Engineer: The target is the SpnB-like Rossmann fold domain-containing protein from Actinoplanes sp. DH11, possibly just one domain of it: LYEVQLLPAAAVEPIGDVDLVEVGGDPDVHVATSVVLARLQEALLTDRRLVVVTRGEDLALAAVRGLVRSAQSEHPGRFVLVDT

The starting binder is a nanobody, numbered sequentially along its chain: EVQLVESGGGLVQPGGSLRLSCAASGFTISAYEMAWFRQAPGKEREGVSGIIIPTGTTYYADSVKGRFTISSDNAKNTVYLQMNSLRPEDTAVYYCARSSIVSPDLLPPEKFDYWGKGTLVTVSS

In silico complex, binder last:
Amino acid sequence: LYEVQLLPAAAVEPIGDVDLVEVGGDPDVHVATSVVLARLQEALLTDRRLVVVTRGEDLALAAVRGLVRSAQSEHPGRFVLVDT
Amino acid sequence: EVQLVESGGGLVQPGGSLRLSCAASGFTISAYEMAWFRQAPGKEREGVSGIIIPTGTTYYADSVKGRFTISSDNAKNTVYLQMNSLRPEDTAVYYCARSSIVSPDLLPPEKFDYWGKGTLVTVSS
Repeated sequence: LYEVQLLPAAAVEPIGDVDLVEVGGDPDVHVATSVVLARLQEALLTDRRLVVVTRGEDLALAAVRGLVRSAQSEHPGRFVLVDT
Repeated sequence: EVQLVESGGGLVQPGGSLRLSCAASGFTISAYEMAWFRQAPGKEREGVSGIIIPTGTTYYADSVKGRFTISSDNAKNTVYLQMNSLRPEDTAVYYCARSSIVSPDLLPPEKFDYWGKGTLVTVSS
């Protein structure tokens, strides 16, 4: 599957510049989720938006996608998930 | 503005030690993979060591394993490279770099989005 998942609801006011993190290959689930969590927290502390790119179809990436979707619910408009 | 500033390079005799520092600004290193690269005259830039700071996971090129140690001090937003048992072939400009890509191995240079200007290490009698 190489479908790109587009932006969440557009109603949330942007508050800063946009950063990127890419997770791909065959990552360890603990490593991938820890790094993405750290990046989500950094974005919140610095009033920046974050685009998270998951590249591949490894089941380990499902945990990352779940984490980002939870963050999107808590902080509308702050995070974008791009599944490639 | 993201900046990486290396320091600690210099002239040292074979068998000696140096500690390189990479002071970061414009972002918090604690959420990133950071790495050291080096480039000797006439050679391609090569990876030396990397650290996935959120987990503390470290990686080393075979040529430096057992001699070099990468570490970080998140409070000072600084990454270090302790270089022991230095050899003439370690002579190079050493660069600090940041990656937004998560990988279980040393990343090639094209996966790094910000670079310092480098610090020269010369190992010579």

Where do they meet?

Analyst: On a target strand running from Leu20 to Gly24, the loop after it, and a helix face from His30 to Glu42. The binder's CDR1 and CDR2 lie against the helix, while CDR3 pairs with the strand. All structures and outcomes here are computed, not measured, so real binding may differ.

Engineer: Each step builds on the best design so far. Tell me whether the A31E variant gains or loses affinity.

Analyst: It loses predicted affinity. Ala31 in CDR1 nestles against the target's Ala38, Arg39 and Glu42, whereas glutamate leaves no reliable pose. It is probably too large, and may repel Glu42.

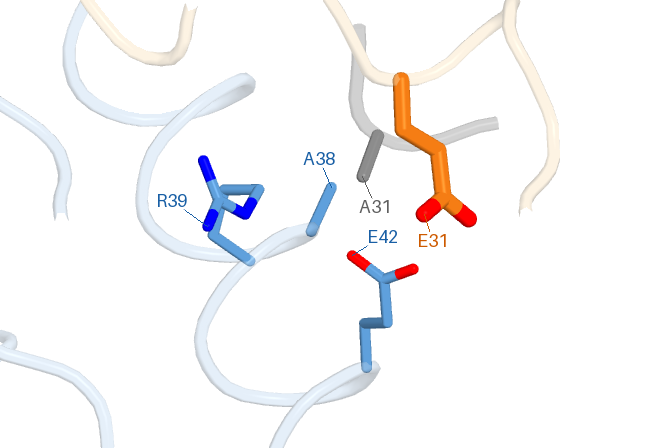
A31E beside target Ala38, Arg39 and Glu42, with the old side chain gray, the new one orange and target residues blue. Here and below, any dashes link polar atoms that lie close in one sampled model; the description keeps to bonds found in a majority of the models.

Engineer: Does T28Q/I52L make this a better binder?

Analyst: No, it's predicted to be about the same, so neither swap stays. Gln28 in CDR1 keeps the backbone hydrogen bond to target Glu42 and adds packing there. In CDR2, Leu52 trades isoleucine's contact with target Val31 for Val35, one greasy partner for another.

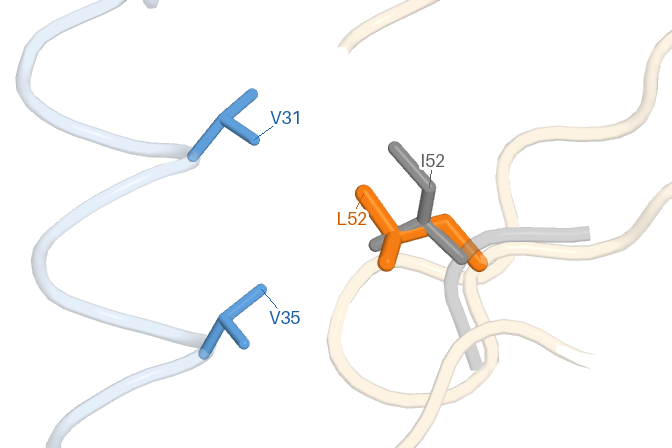
I52L with target Val31 and Val35.

Engineer: What happens to affinity when A31D is introduced?

Analyst: Predicted affinity falls, with no dependable pose. Aspartate is shorter than glutamate, but still puts an acid where alanine's methyl fits beside target Glu42.

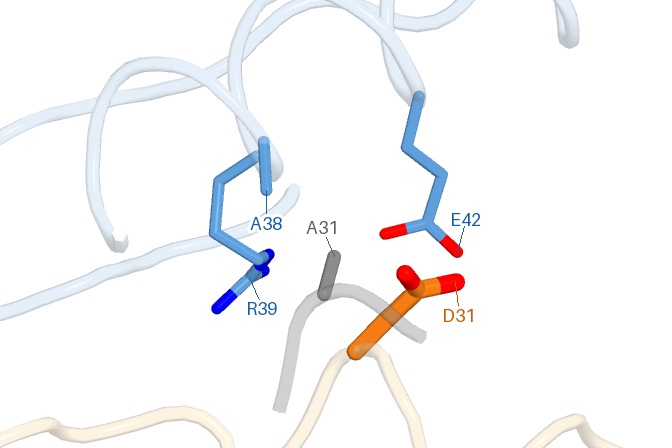
A31D with target Ala38, Arg39 and Glu42.

Engineer: I'm worried S100N/I101K might wreck binding. Should I be?

Analyst: No, it should enhance predicted binding, and both CDR3 swaps stay. Asn100 keeps the backbone pairing with target Glu22, replaces serine's hydrogen bond to the Leu20 backbone with packing, and hydrogen-bonds to Arg39. Lys101 rests on Glu22 as isoleucine does, adding a salt bridge. Either swap could be responsible.

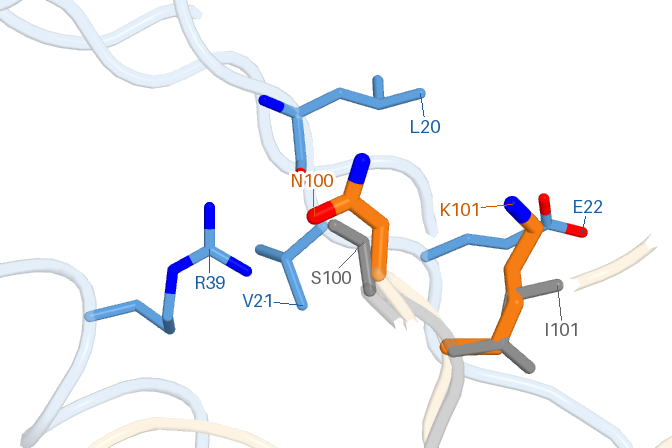
S100N/I101K with target Leu20, Val21, Glu22 and Arg39.

Engineer: Does the P54S/N100R variant gain or lose affinity?

Analyst: It loses a great deal in the prediction, and the pose becomes uncertain. Serine removes the CDR2 proline that sits on target Val35 and Ala38, while arginine replaces a hydrogen-bond partner of target Arg39 with a like charge. Both are plausible causes.

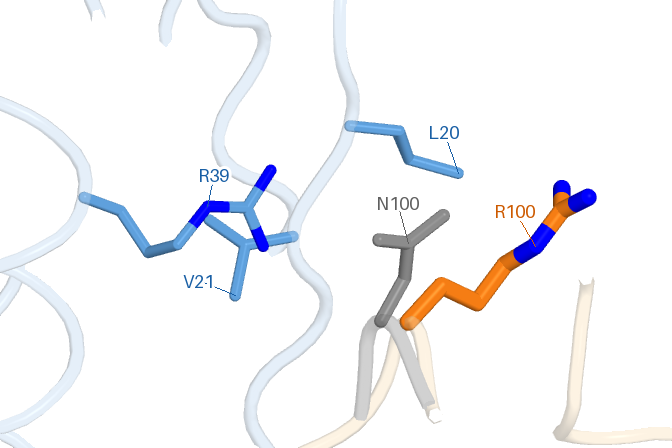
N100R overlaid on the earlier design's pose, with target Leu20, Val21 and Arg39.

Engineer: Does A31D make a better binder with Asn100 and Lys101 present?

Analyst: No, a far worse one, as modelled. Ala31 here lies against target Ala38 and Arg39, and aspartate again yields no trustworthy pose. The nearby arginine apparently cannot compensate for burying an acid.

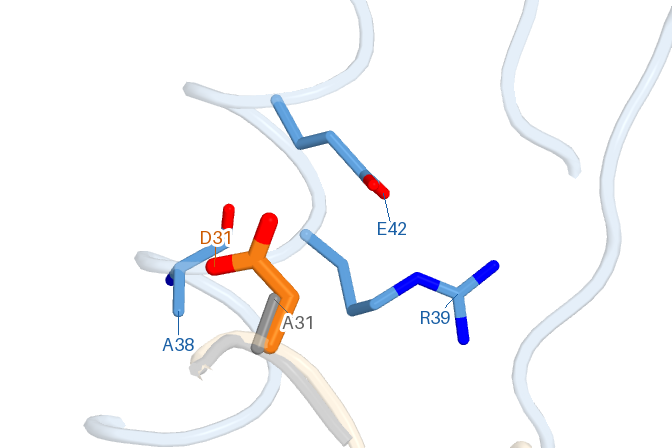
A31D overlaid on the earlier design's pose, with target Ala38, Arg39 and Glu42.

Engineer: What happens to affinity with T57R?

Analyst: Predicted affinity rises, so Arg57 stays. Threonine at this CDR2 position only grazes target Val31; arginine brushes Asp28 too, suggesting a loose charge attraction. Elsewhere, the binder's Pro54 gains contact with target Ser34, and its Asn100 loses Leu20.

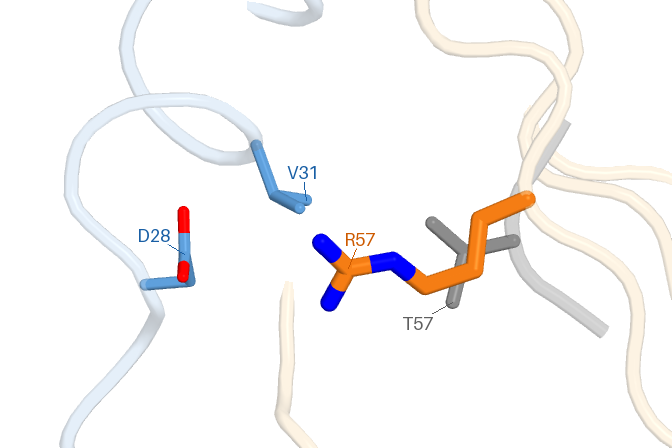
T57R with target Asp28 and Val31.

Engineer: Should I worry about S30G/K101R?

Analyst: Yes, binding is predicted to worsen. Glycine gives up Ser30's faint CDR1 contact with target Ala38 and may loosen the loop. Arg101 forms a salt bridge with target Glu22, which Lys101 only packs against in this model, but also approaches the target's Arg55. Repulsion or flexibility might explain the loss.

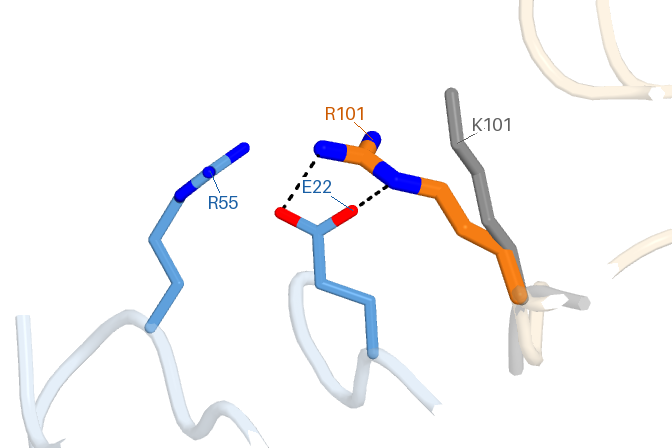
K101R with target Glu22 and Arg55.

Engineer: Tell me whether P54W gains or loses affinity.

Analyst: It loses heavily, by prediction, with no settled pose. The binder's Pro54 fits against target Ser34, Val35 and Ala38, where tryptophan's double ring probably has no room.

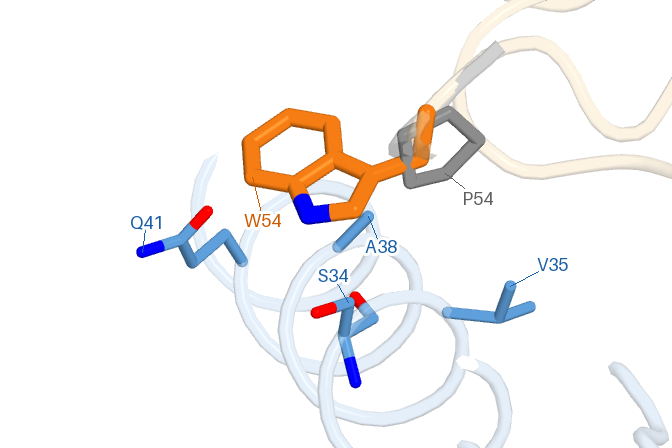
P54W with target Ser34, Val35, Ala38 and Gln41.

Engineer: Does Y32Q/R57S improve the binder?

Analyst: No, it's predicted to be much worse, with no reliable pose. Tyr32 in CDR1 both packs against and hydrogen-bonds to target Arg39 and Glu42. Glutamine lacks that ring, and Ser57 removes the positive charge near target Asp28. I suspect the ring matters more, but this step cannot separate them.

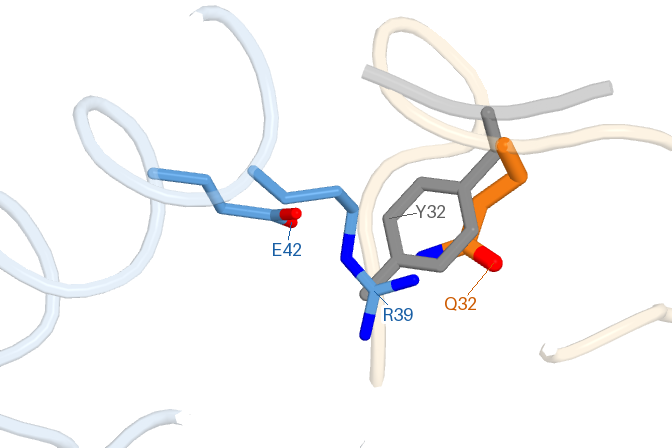
Y32Q with target Arg39 and Glu42.

Engineer: What happens to affinity with R57E?

Analyst: Computed affinity falls. Glu57 still skims target Val31 but no longer reaches Asp28, and the binder's Val102 loses target Val23. Together with T57R, this suggests a preference for positive charge here.

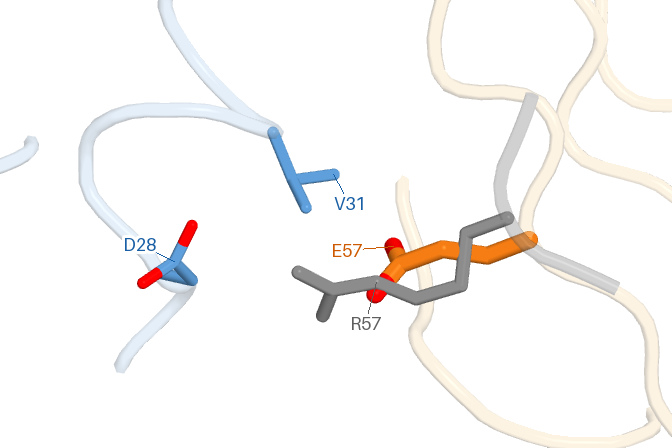
R57E with target Asp28 and Val31.

Engineer: Could T55V wreck binding?

Analyst: No, it's expected to strengthen it, and Val55 joins the best design so far. Both side chains at this CDR2 position touch target His30 and Val31. Replacing a hydroxyl with a methyl probably suits that largely nonpolar patch, even though the binder's Pro54 loses contact with Ser34.

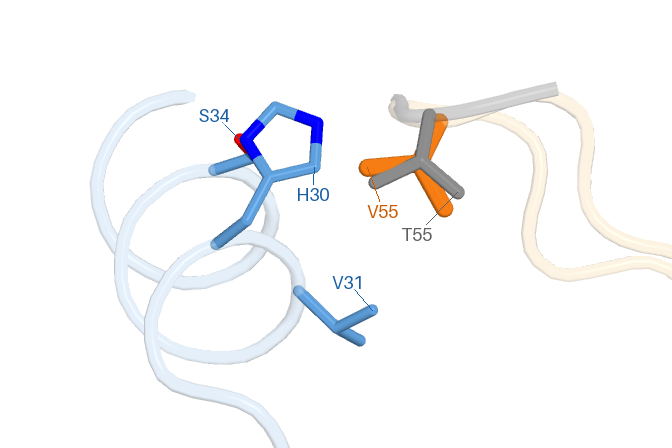
T55V with target His30, Val31 and Ser34.

Engineer: Does L106R gain or lose affinity?

Analyst: It gains a lot of predicted affinity and is kept. Neither leucine nor arginine at this CDR3 position touches the target consistently, so contacts don't explain it. Loop shape or longer-range attraction to the acidic site are only guesses.

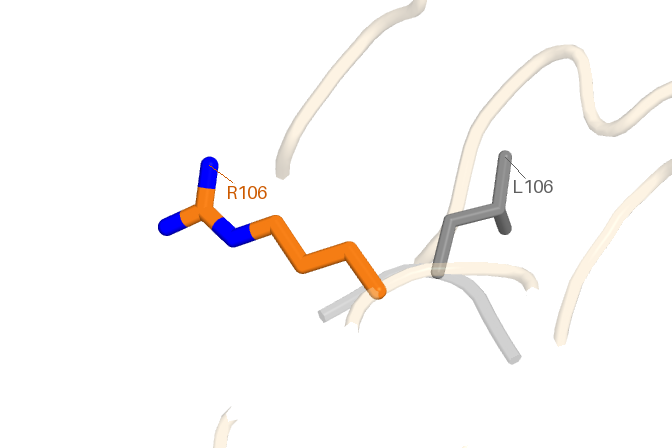
L106R, with no target residue close enough to draw.

Engineer: Does T28R make a better binder?

Analyst: No, the prediction is essentially no different, so Thr28 stays. Both residues pack on target Glu42 and hydrogen-bond to it through their backbone. The added charge brings no salt bridge.

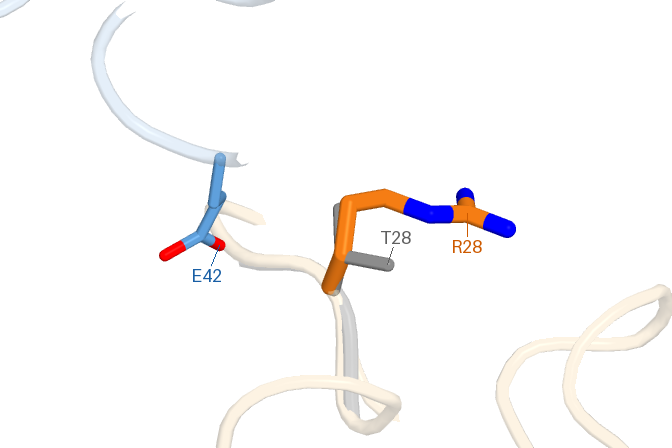
T28R with target Glu42.

Engineer: What happens to affinity when P54A goes in?

Analyst: It falls in the model. Ala54 keeps target Val35 but loses Ala38. With tryptophan also disfavored, proline's compact ring seems to fill this space well, and may stiffen CDR2 too.

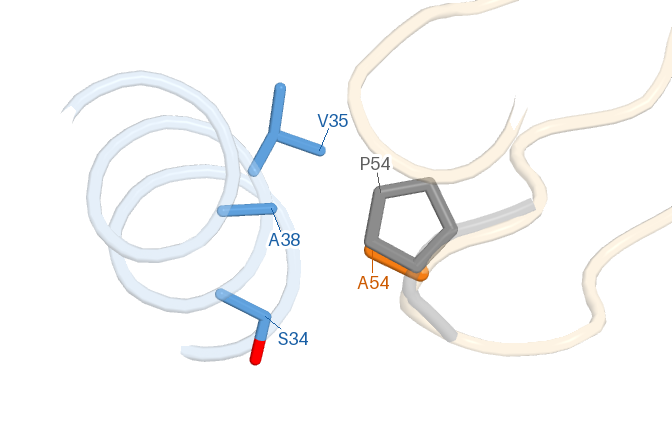
P54A with target Ser34, Val35 and Ala38.

Engineer: I'm worried about Y32W/P108K. Should I be?

Analyst: No, predicted binding improves, and both swaps stay. Trp32 keeps the packing on target Arg39 and Glu42 and a hydrogen bond to Glu42, though not the one to Arg39. Position 108 in CDR3 makes no lasting contact either way. The broader ring or the extra charge could be helping.

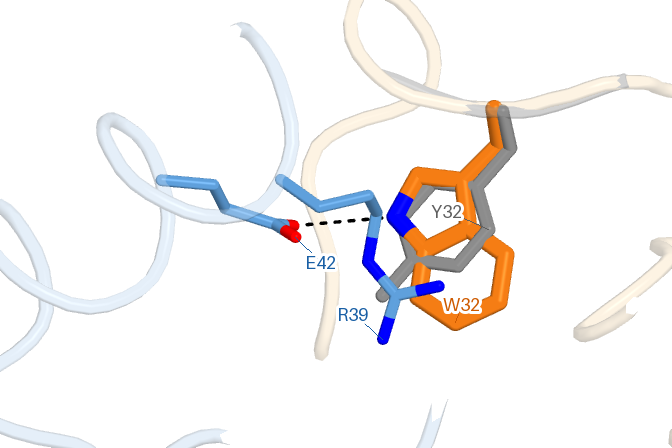
Y32W with target Arg39 and Glu42.

Engineer: Tell me whether T28V gains or loses affinity.

Analyst: Neither; computed affinity is about unchanged, and threonine remains. Val28 keeps the packing and backbone bond to target Glu42, so the hydroxyl looks dispensable.

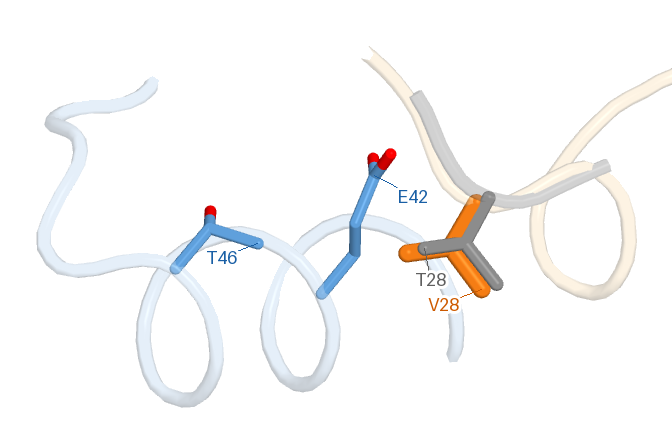
T28V with target Glu42 and Thr46.

Engineer: Does F27Y/K101Y make this a better binder?

Analyst: No, a worse one, as predicted. Tyr27 in CDR1 only brushes target Glu42, like phenylalanine, while the binder's Thr28 loses its packing there. Tyr101 spreads beyond target Glu22 onto Val23 and Gly24 but lacks lysine's charge. The wider contact may not repay that loss, though either swap could be responsible.

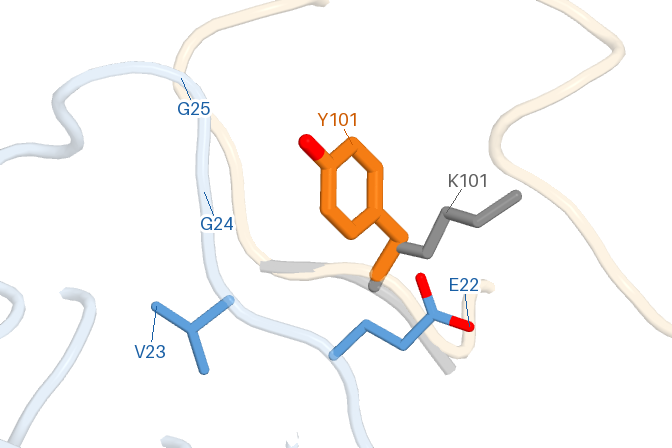
K101Y with target Glu22, Val23, Gly24 and Gly25.

Engineer: What happens to affinity with T28D?

Analyst: Predicted affinity holds steady, so the swap isn't kept. Even aspartate preserves the packing and hydrogen bond to target Glu42, presumably because that bond needs only the backbone.

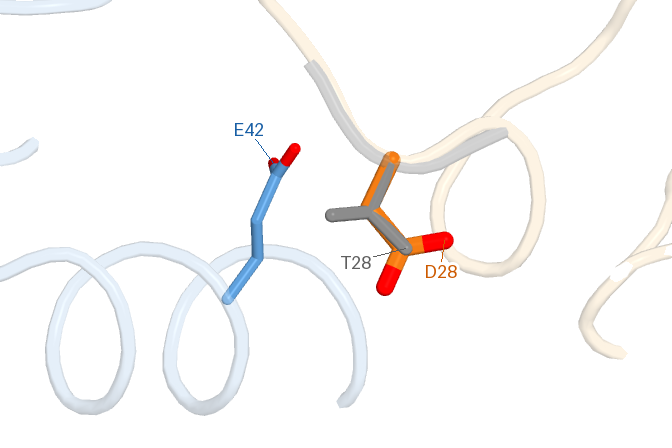
T28D with target Glu42.

Engineer: Which design comes out best overall?

Analyst: The one carrying Y32W/T55V/T57R/S100N/I101K/L106R/P108K, predicted to bind far better than the start, with a confidently modelled interface: EVQLVESGGGLVQPGGSLRLSCAASGFTISAWEMAWFRQAPGKEREGVSGIIIPVGRTYYADSVKGRFTISSDNAKNTVYLQMNSLRPEDTAVYYCARSNKVSPDRLKPEKFDYWGKGTLVTVSS

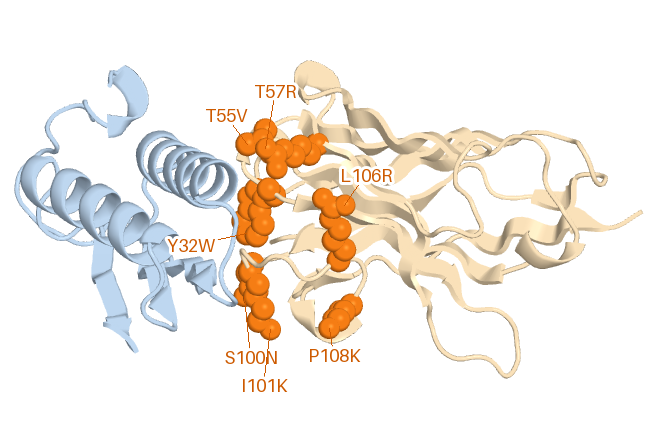
The final complex, with the target pale blue, the binder pale orange and side chains that differ from the start as orange spheres.

Engineer: So what does this target want from a binder?

Analyst: Along its helix, the predictions favor a close fit: small Ala31 and an aromatic residue at 32 against target Arg39 and Glu42, Pro54 on Val35 and Ala38, and nonpolar Ile52 and Val55 around Val31. Binder position 28 supplies a backbone bond and tolerates varied side chains.

Along the strand, they favor backbone pairing from the binder's Asn100 and Val102, with Lys101 on target Glu22. Val102 also packs against target Val23, Ala32 and Val35, while Pro104 covers the loop from Gly25 to Pro27. Arginine is favored at binder positions 57 and 106, the latter for reasons the contacts leave open.

They argue against acids at binder positions 31 and 57 and against enlarging or shrinking Pro54. More tentatively, since those swaps come in pairs, they discourage losing the ring at 32, arginine at 100, and arginine or tyrosine at 101.